Editing an antibody against NTF2-related export protein 2

We began with an antibody Fv whose heavy chain (HC) and light chain (LC) sat against helices of NTF2-related export protein 2 and a nearby turn between two strands. Every structure here was predicted, and every verdict on binding was inferred from those predictions, with nothing measured.

The target: MATSLDFKTYVDQACRAAEEFVNIYYETMDKRRRALTRLYLDKATLIWNGNAVSGLDALNNFFDTLPSSEFQVNMLDCQPVHEQATQSQTTVLVVTSGTVKFDGNKQHFFNQNFLLTAQSTPNNTVWKIASDCFRFQDWSSS

The starting design: VH: QVQLQESGPGLVKPSQTLSLTCSFSGFSLTGVMIKVGWIRQPSGKGLEWLAHINYNDNAQYNPSLKSRLTISKDTSKNQVSLKITSVTAADTAVYFCARIQAQFETLDSWGQGTLVTVSS VL: DIQMTQSTSSLSASVGDRVTITCRASQSIDDQLNWYQQKPGKAVKLLIYWADILESGVPSRFSGSGSGTDYTLTISSLQQEDFATYFCQQTYSGPPTFGQGTKLEIK

The two are predicted to dock like this:
């Protein structure tokens, strides 16, 4: 690689962005639910417990139906997606797991996966979700 | 408990350089989605954005004032500084620093402001 | 630069009134508009962003609406603590510019 220092810097920045994004995402989900779809691309897709939701209007409607939430993230993994898969668009795979309560009721375990892309301008970088998969992991509580 | 506090000279003579410092706590300018910026308000008038800077020293300036402005940071001290050269009476204002959430482009936490008067 | 105009510089109202404050952009800003509250002796407070999204901790009597070039901030039932100056700000393009402010005074 002609720019291995640039590559290391890129990976470090992408992983920091993923960690910061996760903090913004779950705070927005819990406290500012109506802002949540601003974190998604216009054509983003969500798979929620196996059910597909596509596009911002459908995502808004779906998230509006969810009760108030209290998320606690216990684990986060992230890695840049190889450029061969993305045609060199900056993309990060983010995996979270933890617990959530809806309406202060029964606690659920969850796992969620994001594909994040960077939307760069000369003066700003904004991260957006391209793909989102969410699943309850309550196999021990049923 | 994000807090920002401006400090400055209070009084500056025309043609001198105005130096301002923003000291903040409850966050660090190491986050890639955070910026710190400066806004001013002349007495009885509206708000004017001046400049902001991110973790990576990427600085943006109000184009109408760009030749006179310099913004810088000291990440280890949680400080951001602004210099305005060649001040005139038109630079008399209350100066605010604020945290910018870059993802939404919001000024989500502000300092209380510091008055700077350019005499004569 | 995009100019933001708040046509009313001062507005008088009583506690309990429904109040609307308007903001007009010199071009379409695609809902990228924020509202701020300024009280003497206090830090400026973000109320609404992206035209209609309420910031956490802001009372539900505040709401935003509008699209394109025309935006409004509404206070559904004015409270004593709501007497302040209100500013809009666009973040769509160029320097993030503010309206000149609307001062809400007790009647």
């Amino acid at each position: 690689m002609a720019t291995s220092l640039d590559f290391k810097t890129y990976v470090d920045q992408a992983c920091r962005a993923a960690e910061e994004f996760v903090n913004i995402y779950y705070e927005t989900m819990d406290k500012r639910r109506r802002a949540l779809t601003r974190l998604y691309l216009d054509k983003a897709t969500l798979i929620w417990n196996g059910n597909a939701v596509s596009g911002l209007d459908a995502l808004n409607n779906f998230f509006d139906t969810l009760p108030s939430s209290e998320f606690q993230v216990n684990m986060l993994d992230c890695q840049p997606v190889h450029e061969q898969a993305t045609q060199s668009q900056t993309t990060v795979l983010v995996v979270t797991s933890g617990t959530v309560k809806f309406d202060g009721n029964k606690q659920h375990f969850f796992n969620q996966n994001f594909l994040l892309t960077a939307q760069s301008t000369p003066n700003n970088t904004v991260w957006k979700i391209a793909s989102d998969c969410f699943r309850f992991q309550d196999w021990s509580s049923s | 408990q994000v807090q920002l506090q401006e400090s400055g000279p209070g009084l500056v003579k025309p043609s001198q350089t105005l130096s301002l410092t923003c000291s903040f706590s409850g966050f660090s300018l190491t986050g890639v989605m955070i910026k710190v910026g400066w806004i001013r308000q002349p007495s009885g008038k509206g708000l004017e954005w001046l400049a902001h800077i991110n973790y990576n020293d990427n600085a943006q300036y109000n184009p109408s004032l760009k030749s006179r402005l310099t913004i810088s940071k000291d990440t280890s001290k949680n400080q951001v500084s602004l210099k305005i050269t060649s001040v005139t009476a038109a630079d008399t204002a209350v100066y605010f620093c604020a945290r910018i959430q870059a993802q939404f482009e919001t000024l989500d936490s502000w300092g209380q402001g510091t008055l700077v008067t350019v005499s004569s | 630069d995009i100019q933001m105009t708040q046509s009313t510089s001062s507005l008088s109202a009583s506690v309990g009134d429904r109040v609307t404050i308007t903001c007009r952009a010199s071009q379409s800003i695609d809902d990228q508009l924020n509202w701020y509250q300024q009280k003497p002796g206090k830090a400026v407070k973000l109320l609404i962003y992206w035209a209609d999204i309420l910031e956490s901790g802001v009372p539900s009597r505040f709401s935003g609406s509008g699209s394109g070039t025309d935006y409004t901030l509404t206070i559904s039932s004015l409270q004593q603590e709501d007497f302040a100056t209100y500013f809009c700000q666009q973040t769509y393009s160029g320097p993030p510019t503010f309206g000149q402010g609307t001062k809400l005074e007790i009647k």

Numbering runs sequentially along each chain, and residues without HC or LC belong to the target. HC Val32 lay against Arg16 and Ala17, with HC Met33 beside Phe21 and Ile24. HC Gln103 and HC Phe104 met Leu39, while HC Glu105 reached Asn124 by the turn. The second LC loop and its flanks covered Arg32, Arg34, Ala35 and Arg38. Each round edited the best design so far, which I call the working design.

1. Once HC Y55L was in the sequence, predicted affinity was lower. The tyrosine, in the second HC loop, had only brushed Gln13 and Arg16, yet the leucine variant could not be placed reliably. Perhaps a flat ring suited the arginine better, though such faint contact explained little. We kept the tyrosine.

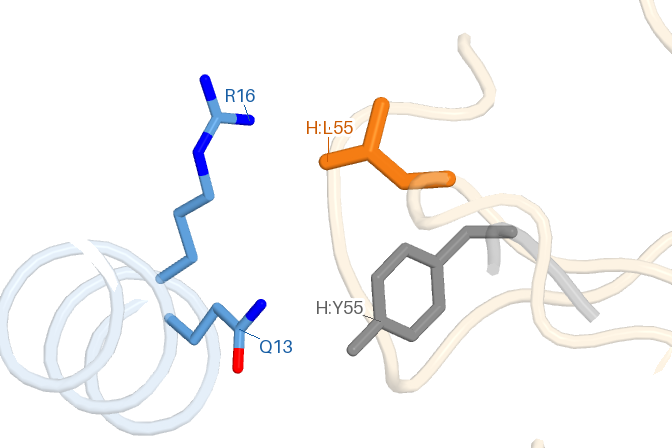
HC Y55L near Gln13 and Arg16, with the old side chain gray, the new one orange and target residues blue. In every panel, a dashed line is a polar contact in that particular model; the text counts only contacts that most of the models share.

2. Modelled binding strength for HC V32R/Q103F seemed far lower than for the working design. HC Val32 had hydrogen-bonded through its backbone to Glu20, and HC Gln103 had bonded to the backbone of Trp127. No trustworthy pose remained. Arginine may have crowded or repelled Arg16, and phenylalanine could not supply glutamine's hydrogen bond, but the round did not separate these effects. Both edits were dropped.

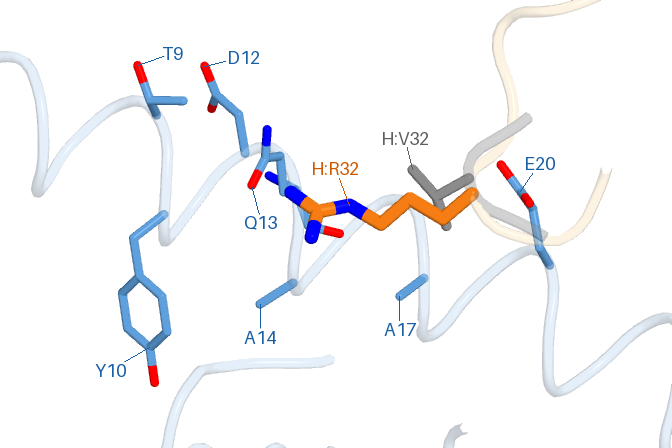
HC V32R overlaid on the earlier pose, near Gln13, Ala17 and Glu20.

3. My reading of the prediction was that HC M33F strengthened binding. In the first HC loop, phenylalanine nestled against the same residues as methionine had: Glu20, Phe21, Ile24 and Trp127. A backbone hydrogen bond to Glu20 disappeared, so the gain probably came from a rigid ring fitting this largely hydrophobic patch better than a flexible chain. This became the working design.

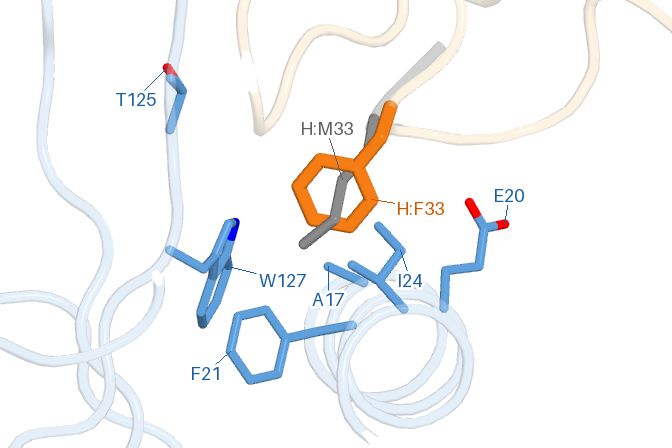
HC M33F among Glu20, Phe21, Ile24 and Trp127.

4. With HC Q60S and LC D52Y/G94Q/P96T, the computed grip on the target loosened. LC Asp52 gave up its salt bridge to Arg34, which tyrosine merely grazed. At the turn, HC Gln60 and LC Gly94 lost their hydrogen bonds to Asn123. The new LC Gln94 leaned on that residue, but HC Ser60 and LC Thr96 found no lasting partner. The lost polar contacts plausibly added up, and we kept none of these edits.

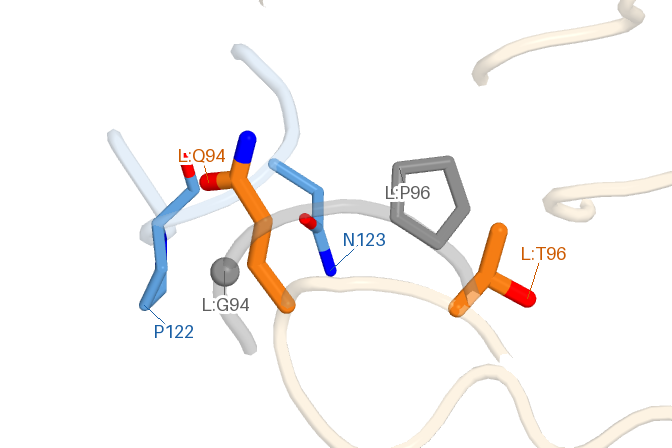
LC G94Q/P96T beside Pro122 and Asn123.

5. Next we assessed HC V32H/F104M with LC W50Q/D52W, and predicted binding was far weaker than the working design's. HC Val32 had fitted against Arg16, Ala17 and Glu20, HC Phe104 against Ile24 and Leu39, and LC Trp50 against Arg38, while LC Asp52 had paired with Arg34. With all these disturbed, the pose became uncertain and no single edit could be blamed. The working design stood.

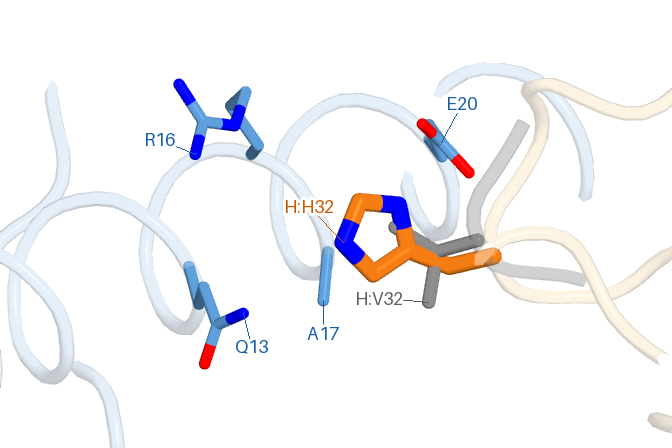
HC V32H with Gln13, Arg16, Ala17 and Glu20.

6. When HC Q103D went ahead, the working design was predicted to be much the better binder. Glutamine, in the third HC loop, had lain along Leu39 and Val126 while bonding to the Trp127 backbone. Aspartate yielded no dependable pose. It was probably too short for that bond, and its charge costly among nonpolar neighbours. Glutamine stayed.

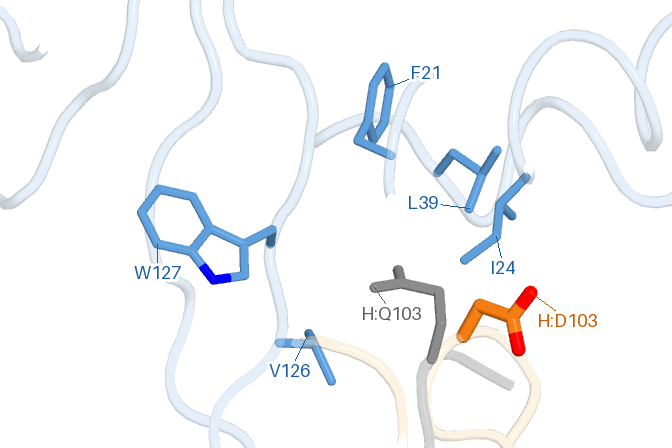
HC Q103D amid Phe21, Ile24, Leu39, Val126 and Trp127.

7. Once LC D30N was in place, expected affinity was essentially unchanged. Neither aspartate nor asparagine at this spot in the first LC loop held on to the target, so the charge apparently mattered little. HC Gln103 picked up a contact with Phe21 without evident benefit, and the edit was left behind.

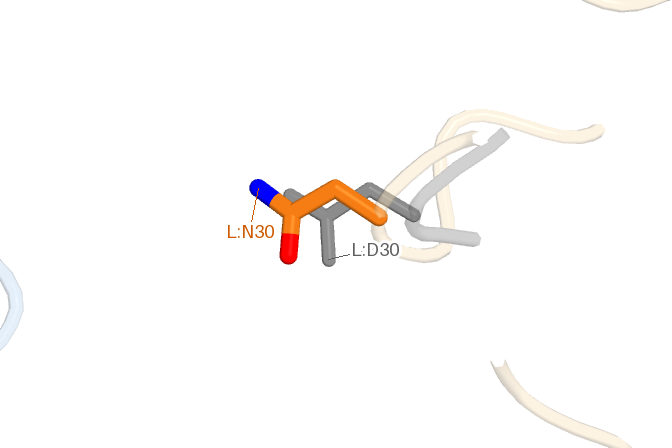
LC D30N, with no target residue near enough to draw.

8. Computed binding strength for HC Q103V seemed far below the working design's. Valine carried no charge, yet it too left the antibody without a convincing placement. That suggested the trouble with aspartate had included losing glutamine's reach and its bond to Trp127. We discarded the edit.

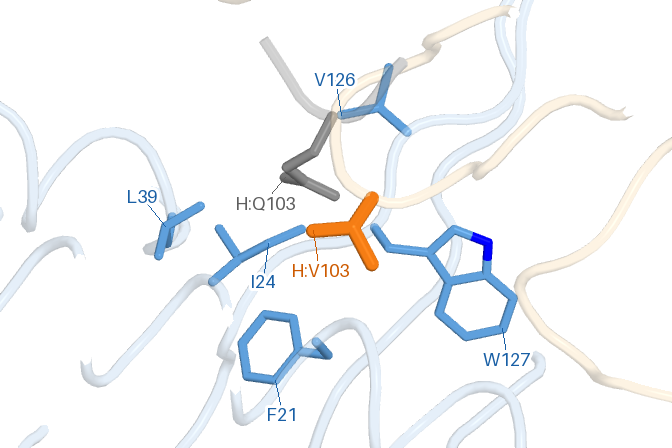
HC Q103V near Leu39, Val126 and Trp127.

9. My guess from the modelling was that HC V32I/F33A/Y55P with LC T91S greatly weakened binding. Alanine removed the ring lying against Phe21, Ile24 and Trp127, and proline replaced a tyrosine now resting on Arg16. Isoleucine added bulk beside Ala17, while serine replaced a threonine that skimmed Asn123. The variant had no reliable pose. I suspected the missing rings, though neither loss was isolated here, and nothing was retained.

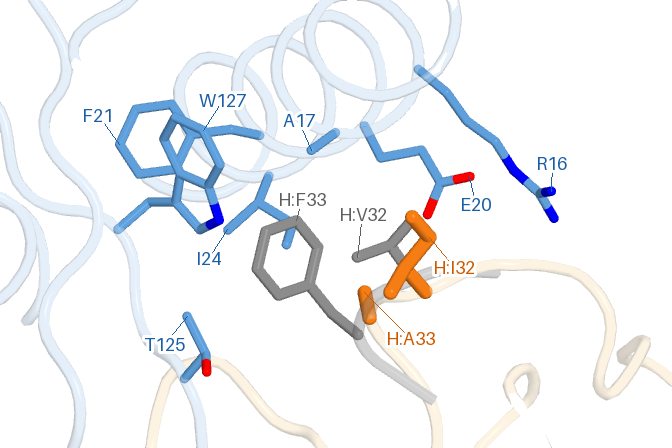
HC V32I/F33A overlaid on the earlier pose, near Arg16, Glu20, Phe21, Ile24 and Trp127.

10. The predicted grip of the HC Q103I variant loosened sharply. Isoleucine offered more hydrocarbon than valine for Leu39 and Val126, but again the complex could not be modelled with confidence. Hydrophobic bulk was apparently no substitute for a slender side chain ending in an amide, so we kept glutamine.

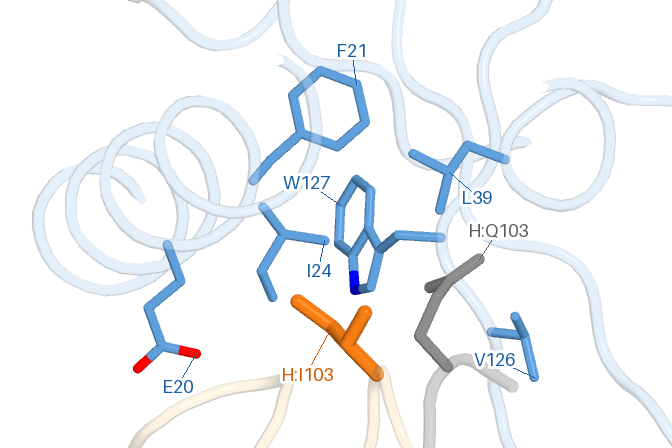
HC Q103I with Phe21, Ile24, Leu39, Val126 and Trp127.

11. The variant assessed next was LC S93G, and its modelled binding was stronger than the working design's. Serine and glycine alike only grazed Pro122, so local contacts did not explain the gain. Glycine may have let the third LC loop settle more comfortably. HC Gln103 also reached Phe21, although that had brought no benefit in round 7. We carried the edit forward.

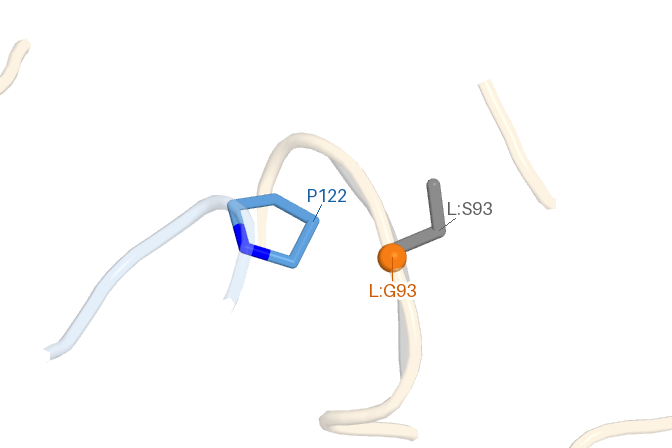
LC S93G beside Pro122.

12. When HC K35E/H52D/F104S and LC D31P went ahead, the working design remained the better predicted binder. HC Lys35 had hydrogen-bonded to Asn124 and the Asn123 backbone, whereas glutamate scarcely reached Asn124. HC Asp52 lost histidine's light touch on Asn123, and HC Ser104 lost the ring's packing against Ile24 and Leu39. LC Pro31 still met Arg38, but without aspartate's salt bridge. New contacts from LC Tyr49 to Arg32 and LC Trp50 to Ala35 evidently did not compensate, and we dropped the set.

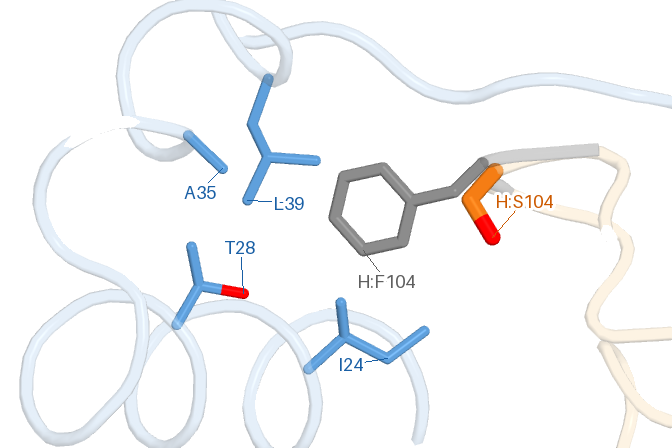
HC F104S with Ile24, Thr28, Ala35 and Leu39.

13. Once HC Q60L and LC G94S were in the sequence, computed affinity was higher. Leucine gave up glutamine's hydrogen bond, by then to the Pro122 backbone, but stayed against Asn123. Serine bonded to Asn123, as glycine's backbone had, and added packing on Pro122. HC His52 and LC Thr91 also gained hydrogen bonds with Asn123, and HC Phe104 reached Ala35. The turn seemed more snugly enclosed, and both edits entered the working design with shared credit.

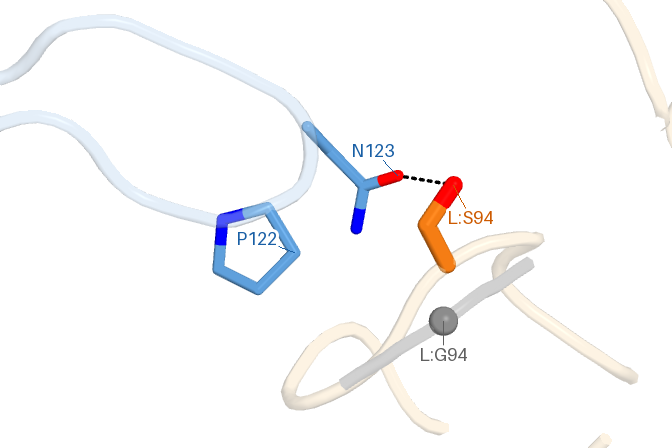
LC G94S beside Pro122 and Asn123.

14. Predicted binding strength for HC K35L with LC D31G seemed about level with the working design. Leucine lost lysine's bonds to Asn123 and Asn124, and glycine lost the salt bridge to Arg38. HC Glu105 switched from Asn124 to Thr121, HC Phe104 met Arg38, and HC Gln103 left Leu39. Either the rearrangement compensated or the lost bonds had been worth little. We adopted neither edit.

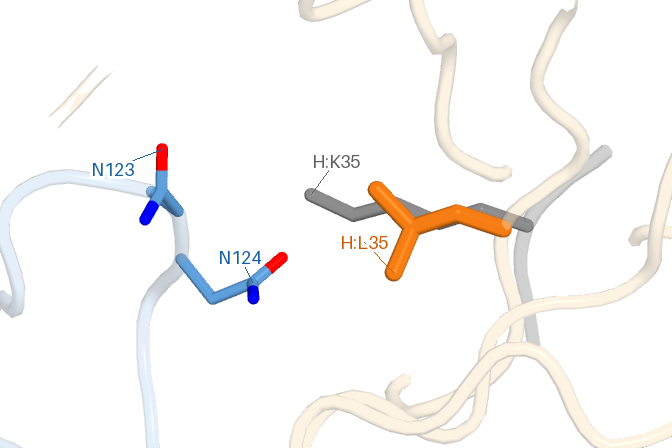
HC K35L near Asn123 and Asn124.

15. My reading was that HC G31K/I100E with LC D31G/Q32N strengthened predicted binding. HC Lys31 lay against Glu20, which glycine had hardly touched, perhaps helped by their opposite charges. HC Glu100 bonded to Asn124 where isoleucine had made no stable contact, and HC Glu105 added a bond to Thr121. LC Gly31 surrendered the Arg38 salt bridge, while LC position 32 remained disengaged. HC Lys35 let go of Asn123, and HC Phe104 of Ala35 and Leu39. The gains apparently outweighed the losses, and we kept the whole set.

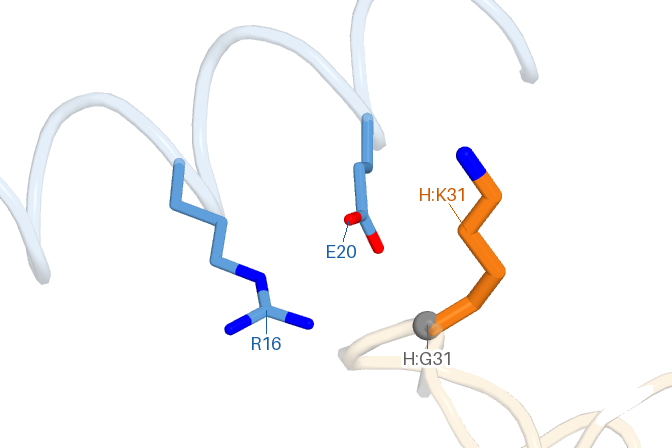
HC G31K with Arg16 and Glu20.

The best design came from round 15 and was predicted to bind far better than the start, in a confidently modelled pose. It carried HC G31K/M33F/Q60L/I100E and LC D31G/Q32N/S93G/G94S.

The final design: VH: QVQLQESGPGLVKPSQTLSLTCSFSGFSLTKVFIKVGWIRQPSGKGLEWLAHINYNDNALYNPSLKSRLTISKDTSKNQVSLKITSVTAADTAVYFCAREQAQFETLDSWGQGTLVTVSS VL: DIQMTQSTSSLSASVGDRVTITCRASQSIDGNLNWYQQKPGKAVKLLIYWADILESGVPSRFSGSGSGTDYTLTISSLQQEDFATYFCQQTYGSPPTFGQGTKLEIK

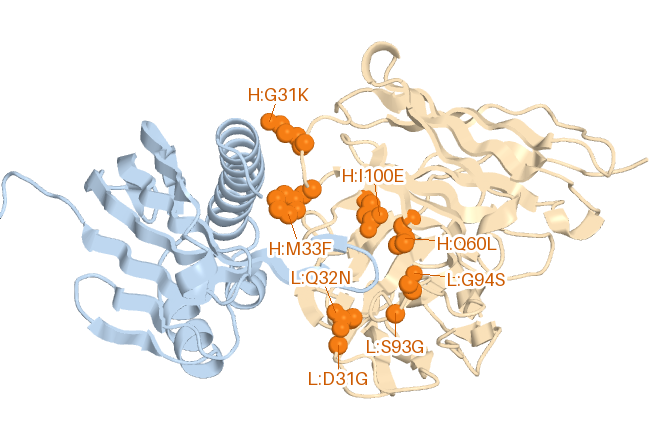
The final complex, with the target pale blue, the binder pale orange and side chains that differ from the start as orange spheres.

So what did this target want? At the centre, the predictions favored an aromatic ring at HC 33 against Phe21, Ile24 and Trp127, and glutamine at HC 103 reaching the Trp127 backbone. Along the helix bearing Arg16, they favored tyrosine at HC 55. Compact HC Val32 and aromatic HC Phe104 and LC Trp50 also looked worth keeping, though they were changed only alongside other residues.

Around Pro122, Asn123 and Asn124, the predictions favored small residues and hydrogen-bonding partners: glycine at LC 93 and, within combined edits, serine at LC 94 and glutamate at HC 100. Those combinations also brought leucine at HC 60 against Asn123 and lysine at HC 31 against Glu20, while the salt bridge to Arg38 appeared dispensable. The predictions argued against acidic or branched hydrophobic replacements at HC 103, and against combinations that enlarged HC 32 or stripped aromatic rings from the target's helices.